Tuning a minibinder against a VOC domain-containing protein

The target is a VOC domain-containing protein, a member of the vicinal oxygen chelate family. Its binding site is a set of strands and nearby loops, where nonpolar side chains lie among charged ones.

Target sequence: MFSHVMLGTDNVEESKKFYDSIMKVLGYSEGVIDPKGRCMYRSESAVFLLTKPINGELASHGNGMTIGFSASTPELVDRWHETGVNNGGTTCEEPPGIRGSGARKLYLAYLRDPSGNKICATHIIINES

The starting design is an 83-residue minibinder: SILMNAVDTVVEMMSKQTGFSADFLRLMRLNDDGTETEQEAYEYMYEWAKMLREDAEKKGNKEGVAAYQEMIEILEKGHKASQ

Predicted complex (target, then binder):
Amino acid sequence: MFSHVMLGTDNVEESKKFYDSIMKVLGYSEGVIDPKGRCMYRSESAVFLLTKPINGELASHGNGMTIGFSASTPELVDRWHETGVNNGGTTCEEPPGIRGSGARKLYLAYLRDPSGNKICATHIIINES
Amino acid sequence: SILMNAVDTVVEMMSKQTGFSADFLRLMRLNDDGTETEQEAYEYMYEWAKMLREDAEKKGNKEGVAAYQEMIEILEKGHKASQ
């Protein structure tokens, strides 16, 4: 679906420290900084990036935007959230836990990154037996 | 051109070393308006290879240092030959 997703920050190194900590929980390598000062995290199919705005103005978060990361277990969602809070992130929304009912439930956690961007770690719970 | 042959070789090497696709590396290299000169393409890859070599040195990654050093040398040779 996505080629890449790019979020704004006023301090790429600060954001890199935060994202390195939480992306490691999800199994990603540390961010790579390019010659334009952008920090990049690679998945098999997409790249997540952190950048200063190209127009030179202060970064802002998008009101109503959320970027969701897949997590392979509920335990990783919990660790992702705790790690984020301990490394400069802020909890937001409801605490980590189950959302939904029936056979397909979600295990979710929400954070705001140091720039105020809202992010989520998501695990889909499938009850097949 | 001689310069772009060196740049394209290094794009493929860097793609292998970092795991970013070659197409993604070329995309991120473009100016904000989607343009690029041969000199700009060279400078981006050259600076990044140097940054990645430095990072590999700090981390004690000898294989990475050697790989990025080879990329630097390919780019320097191609740039010199293009002048």

The target's strands supply H4, V32, I33, D34, R38, M40, R42, V47 and L49, and its loops add S3, E30, P35, K36 and I54. Each design below makes a mutation in the running best and is compared with it. All structures and binding effects here are computed, not measured in a laboratory.

Is F24Q, in the binder's second helix, predicted to enhance binding?

Result: No, it reduces predicted binding. F24 rests against the target's H4, M40, V47 and L49, and glutamine keeps only V47. Binder M28 shifts toward H4 and M40, but a polar amide still seems a poor substitute for a ring on this largely nonpolar patch.

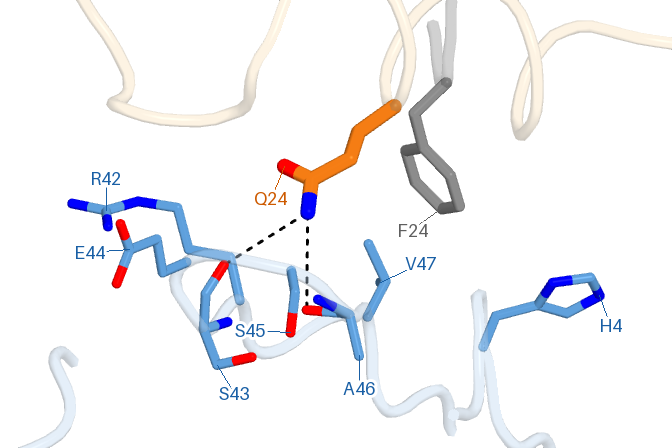
F24Q near target H4, R42 and V47, with the old side chain gray, the new one orange and target residues blue. Dashes in these pictures mark polar contacts in a single prediction; the discussion ignores those that don't recur across predictions.

What would you expect W48K, in the binder's third helix, to do to binding, if anything?

Result: It is predicted to weaken it greatly. Tryptophan covers the target's V32, D34, P35 and M40 and hydrogen bonds to the backbone of I33. The lysine cannot be placed reliably, so its contacts are unknown, though losing the broad ring is a likely cause.

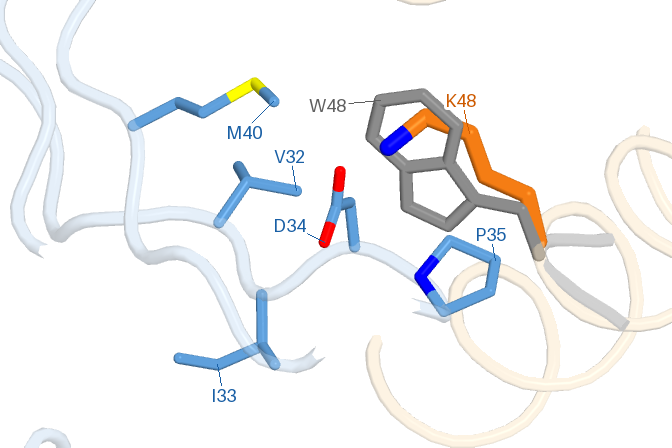
W48K beside target V32, I33, D34, P35 and M40.

Claim: F20Y, in a binder loop, and the running best are predicted to bind about equally. True or false?

Result: False; the variant is predicted to bind worse. Tyrosine keeps the target's M40, R42 and V47 but loses V32. Elsewhere, binder G19, F24 and Y44 lose contacts with target R42, L49 and D34, respectively. Making room for the hydroxyl may unsettle the wider fit.

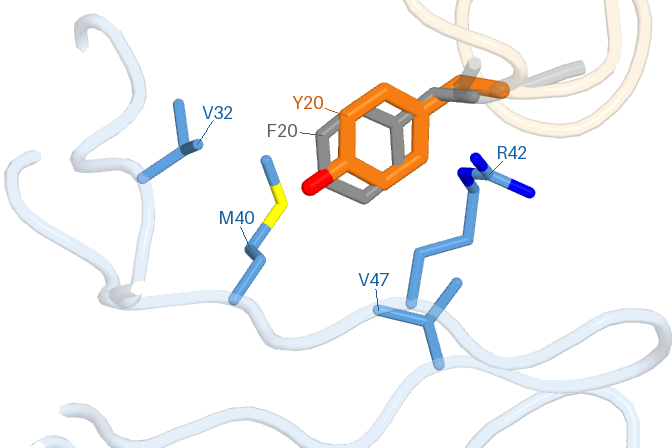
F20Y beside target V32, M40, R42 and V47.

Does W48F enhance the binder's modelled binding?

Result: Yes, modelled binding improves, and this becomes the running best. Phenylalanine gives up the hydrogen bond to target I33 while still covering V32, D34, P35 and M40. That bond appears dispensable, and the smaller, wholly nonpolar ring may sit more comfortably.

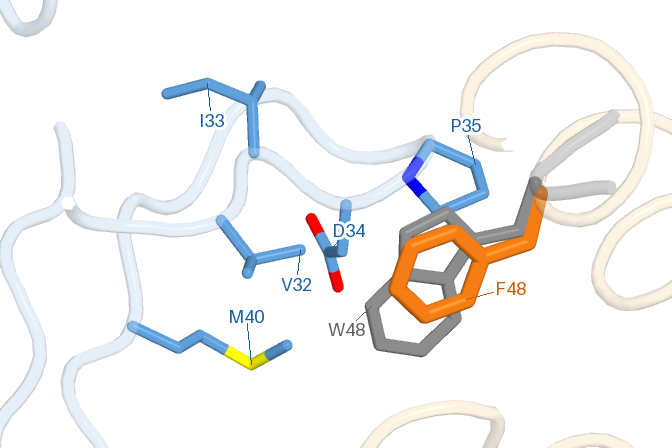
W48F beside target V32, I33, D34, P35 and M40.

How would you expect F24L, in the second helix, to affect binding?

Result: It is predicted to weaken it. Like glutamine, leucine touches target V47 but loses H4, M40 and L49. Being nonpolar is apparently not enough, and the position seems to need the ring's reach.

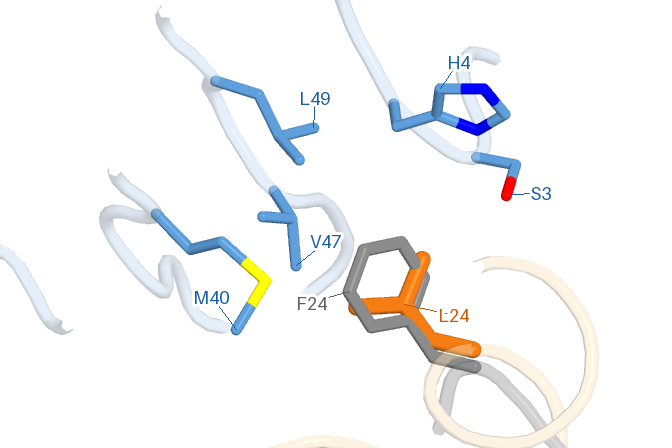
F24L near target H4, M40, V47 and L49.

Claim: T18E, in the binder's first helix, leaves predicted binding about the same. True or false?

Result: True, the predictions are about equal. Threonine only grazes target R42, while the glutamate variant makes a backbone hydrogen bond to it. No salt bridge appears despite the opposite charges, and T18 stays.

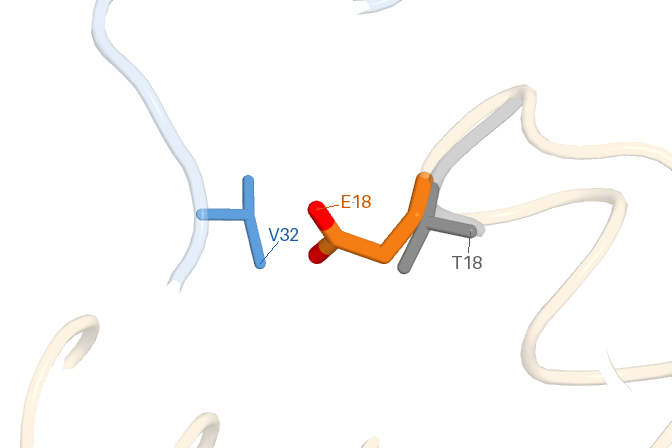
T18E with target V32.

Does M28F, in the second helix, enhance computed binding?

Result: No, computed binding is essentially unaltered. Methionine touches target R38 and L49. Phenylalanine covers H4, M40, V47 and L49, keeps the backbone hydrogen bond to R38 and adds one to K36. However, binder F24 loses H4, M40 and L49 and moves toward target S3 and A46. One ring seems simply to displace the other, and M28 stays.

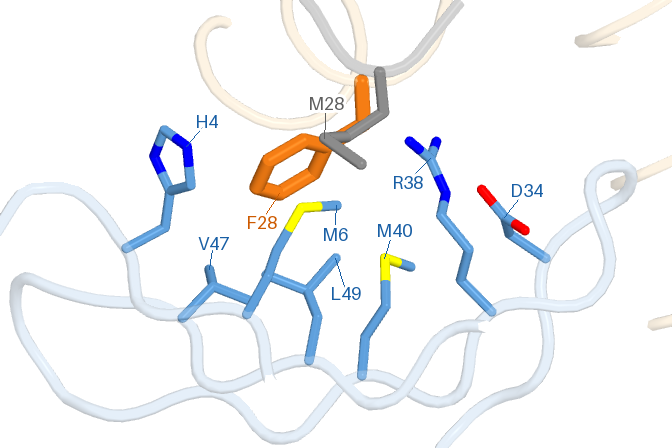
M28F among target H4, R38, M40, V47 and L49.

What, if anything, should R29M in the second helix do to binding?

Result: Probably nothing, according to the prediction. Arginine and methionine both merely brush target K36, so this side chain appears to contribute little. The mutation is not kept.

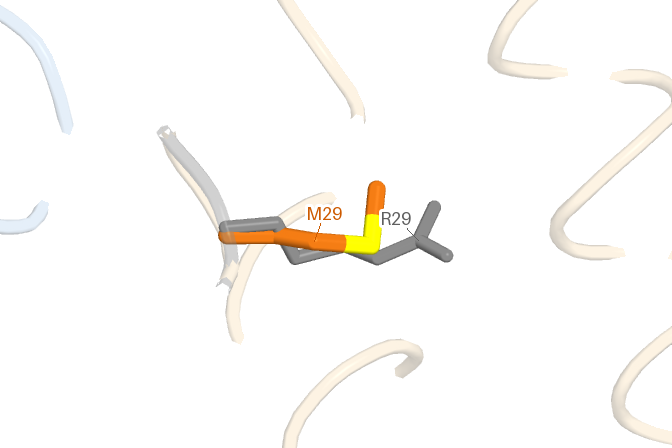
R29M, with no target residue close enough to be drawn.

Claim: the binder loop mutation G19D matches the running best in predicted binding. True or false?

Result: False; it is predicted to bind worse. Glycine hardly meets target R42 in the running best, whereas aspartate lies against it. The added contact does not explain the loss; perhaps the loop needs a backbone shape that glycine adopts more easily.

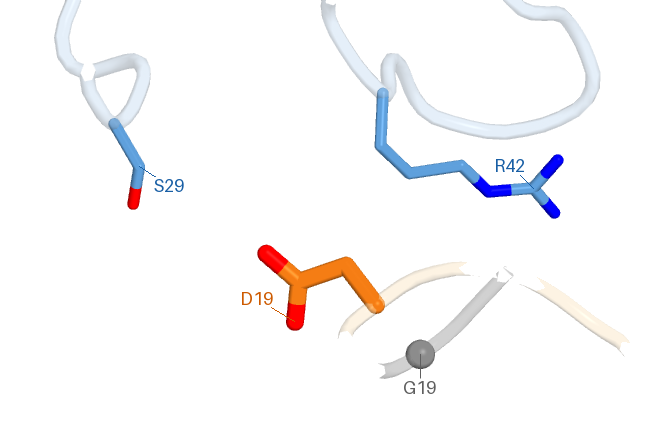
G19D near target S29 and R42.

Is F48Y, in the third helix, predicted to enhance binding?

Result: No, it sharply reduces predicted binding. The ring still meets target V32, D34, P35 and M40, although binder Y44 no longer rests against D34. That small change hardly accounts for so large a drop. One possibility is that the hydroxyl is shielded from water without gaining a partner.

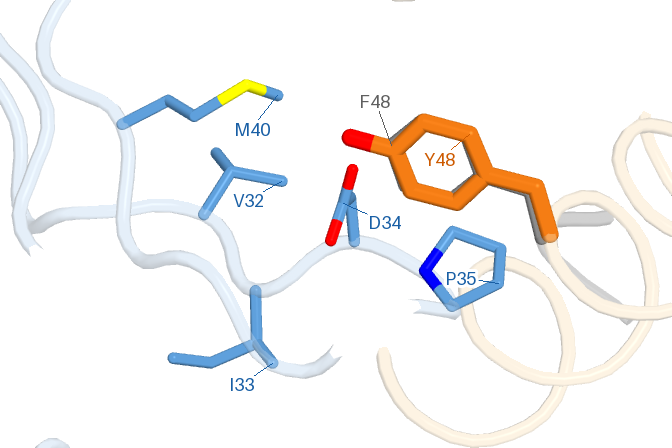
F48Y beside target V32, I33, D34, P35 and M40.

What effect on binding would you expect from L27K, in the second helix?

Result: It is predicted to strengthen it, and L27K joins W48F in the running best. Leucine scarcely reaches target H4, while lysine settles against it, and binder R29 gains a backbone hydrogen bond to target K36. These contacts may help, or a polar residue may simply suit the edge of the interface.

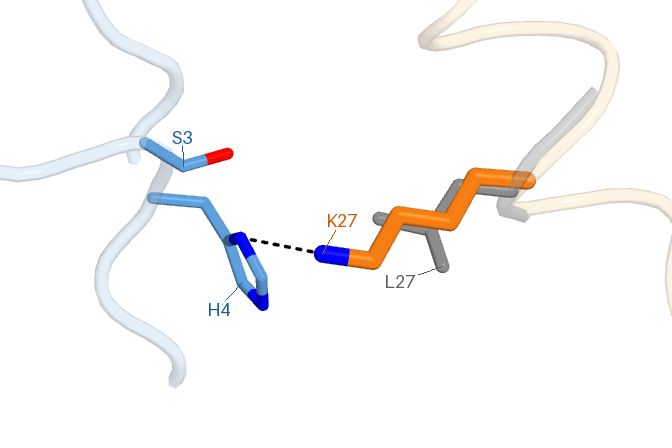
L27K near target S3 and H4.

Claim: with K27 now in the binder, M28F and the running best are predicted to bind about equally. True or false?

Result: True, modelled binding is about equal. The ring keeps methionine's contacts with target R38 and L49 and adds H4 and M6, while binder T18 gains a backbone hydrogen bond to target R42. But binder F24 loses H4 and L49, again suggesting competition for one surface. M28 stays.

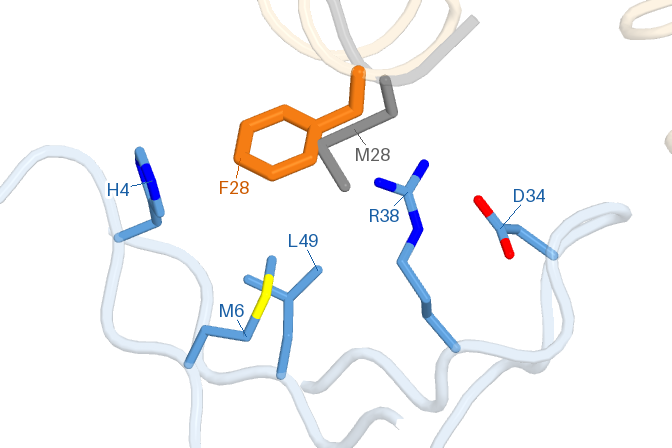
M28F among target H4, M6, D34, R38 and L49.

Does L30K, in the loop after the second helix, enhance predicted binding?

Result: Yes, predicted binding improves, and the mutation is carried forward. The contacts do not show why: both residues make a backbone hydrogen bond to target K36, and binder M28 even loses touch with target L49. Lysine may be better suited to a position whose side chain has no nonpolar partner on the target.

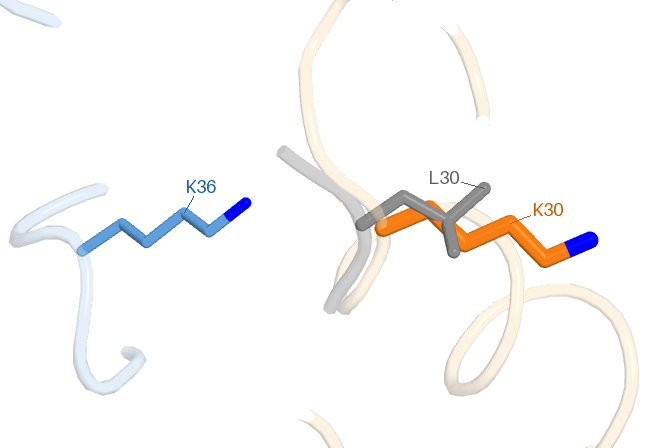
L30K beside target K36.

What would you expect K27Q, in the second helix, to do to binding?

Result: Probably nothing, as the predictions are similar. In the running best, K27 hydrogen bonds to target S3, whereas glutamine only skims S3 and H4. Neither that bond nor the positive charge looks essential, though K27 is retained.

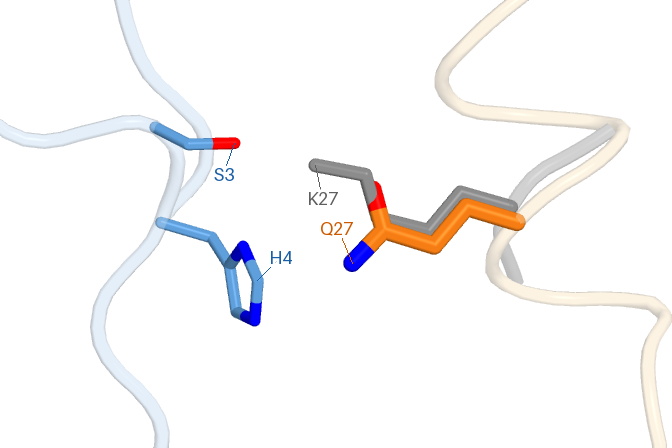
K27Q near target S3 and H4.

Claim: F48E, in the third helix, and the running best have about equal computed binding. True or false?

Result: False; the variant is computed to bind far worse. Glutamate keeps target D34 and P35 but loses the nonpolar V32 and M40. It also brings a negative charge next to D34, which probably adds repulsion.

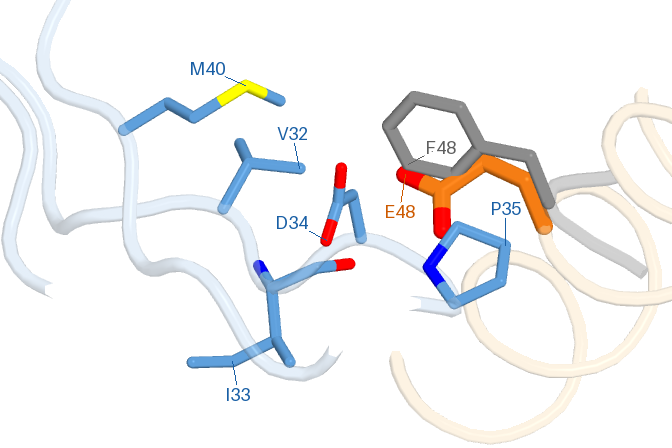
F48E beside target V32, I33, D34, P35 and M40.

Does K27T, in the second helix, enhance modelled binding?

Result: No, modelled binding is about the same, and K27 stays. Threonine loses the hydrogen bond to target S3 and makes no lasting contact with the target. Since lysine, glutamine and threonine fare alike, the earlier gain probably came from replacing leucine with something polar.

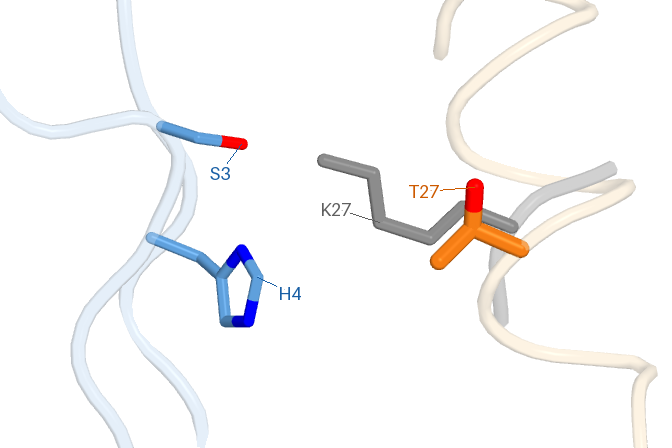
K27T near target S3 and H4.

The best design overall carries L27K, L30K and W48F. It is predicted to bind far better than the start, and its interface is modelled with confidence.

Final sequence: SILMNAVDTVVEMMSKQTGFSADFLRKMRKNDDGTETEQEAYEYMYEFAKMLREDAEKKGNKEGVAAYQEMIEILEKGHKASQ

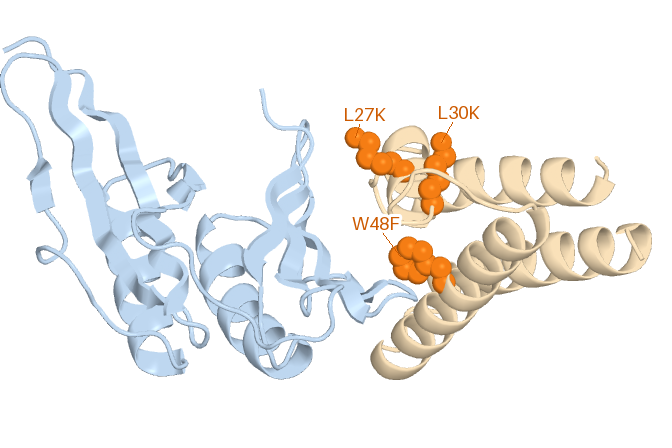
The whole final complex, with the target pale blue, the binder pale orange and the side chains that differ from the start as orange spheres.

Against this target, the predictions favor an interface built on phenylalanines. Binder F20 covers target V32, M40, R42 and V47; binder F24 covers H4, M40, V47 and L49; and binder F48 covers V32, D34, P35 and M40. Around them, binder residues 28 to 30 make backbone hydrogen bonds to target K36, with M28 also bonding to R38. Binder Y44 hydrogen bonds to target D34 and binder K59 pairs with target E30, though neither was varied.

At the binder's edges, the predictions favor a polar residue at 27, lysine over leucine at 30 and glycine over aspartate at 19, while the mutations tried at 18, 28 and 29 make little difference. They argue against shrinking the ring at 24 to leucine or glutamine, against tyrosine at 20, and most strongly against tyrosine or a charge of either sign at 48.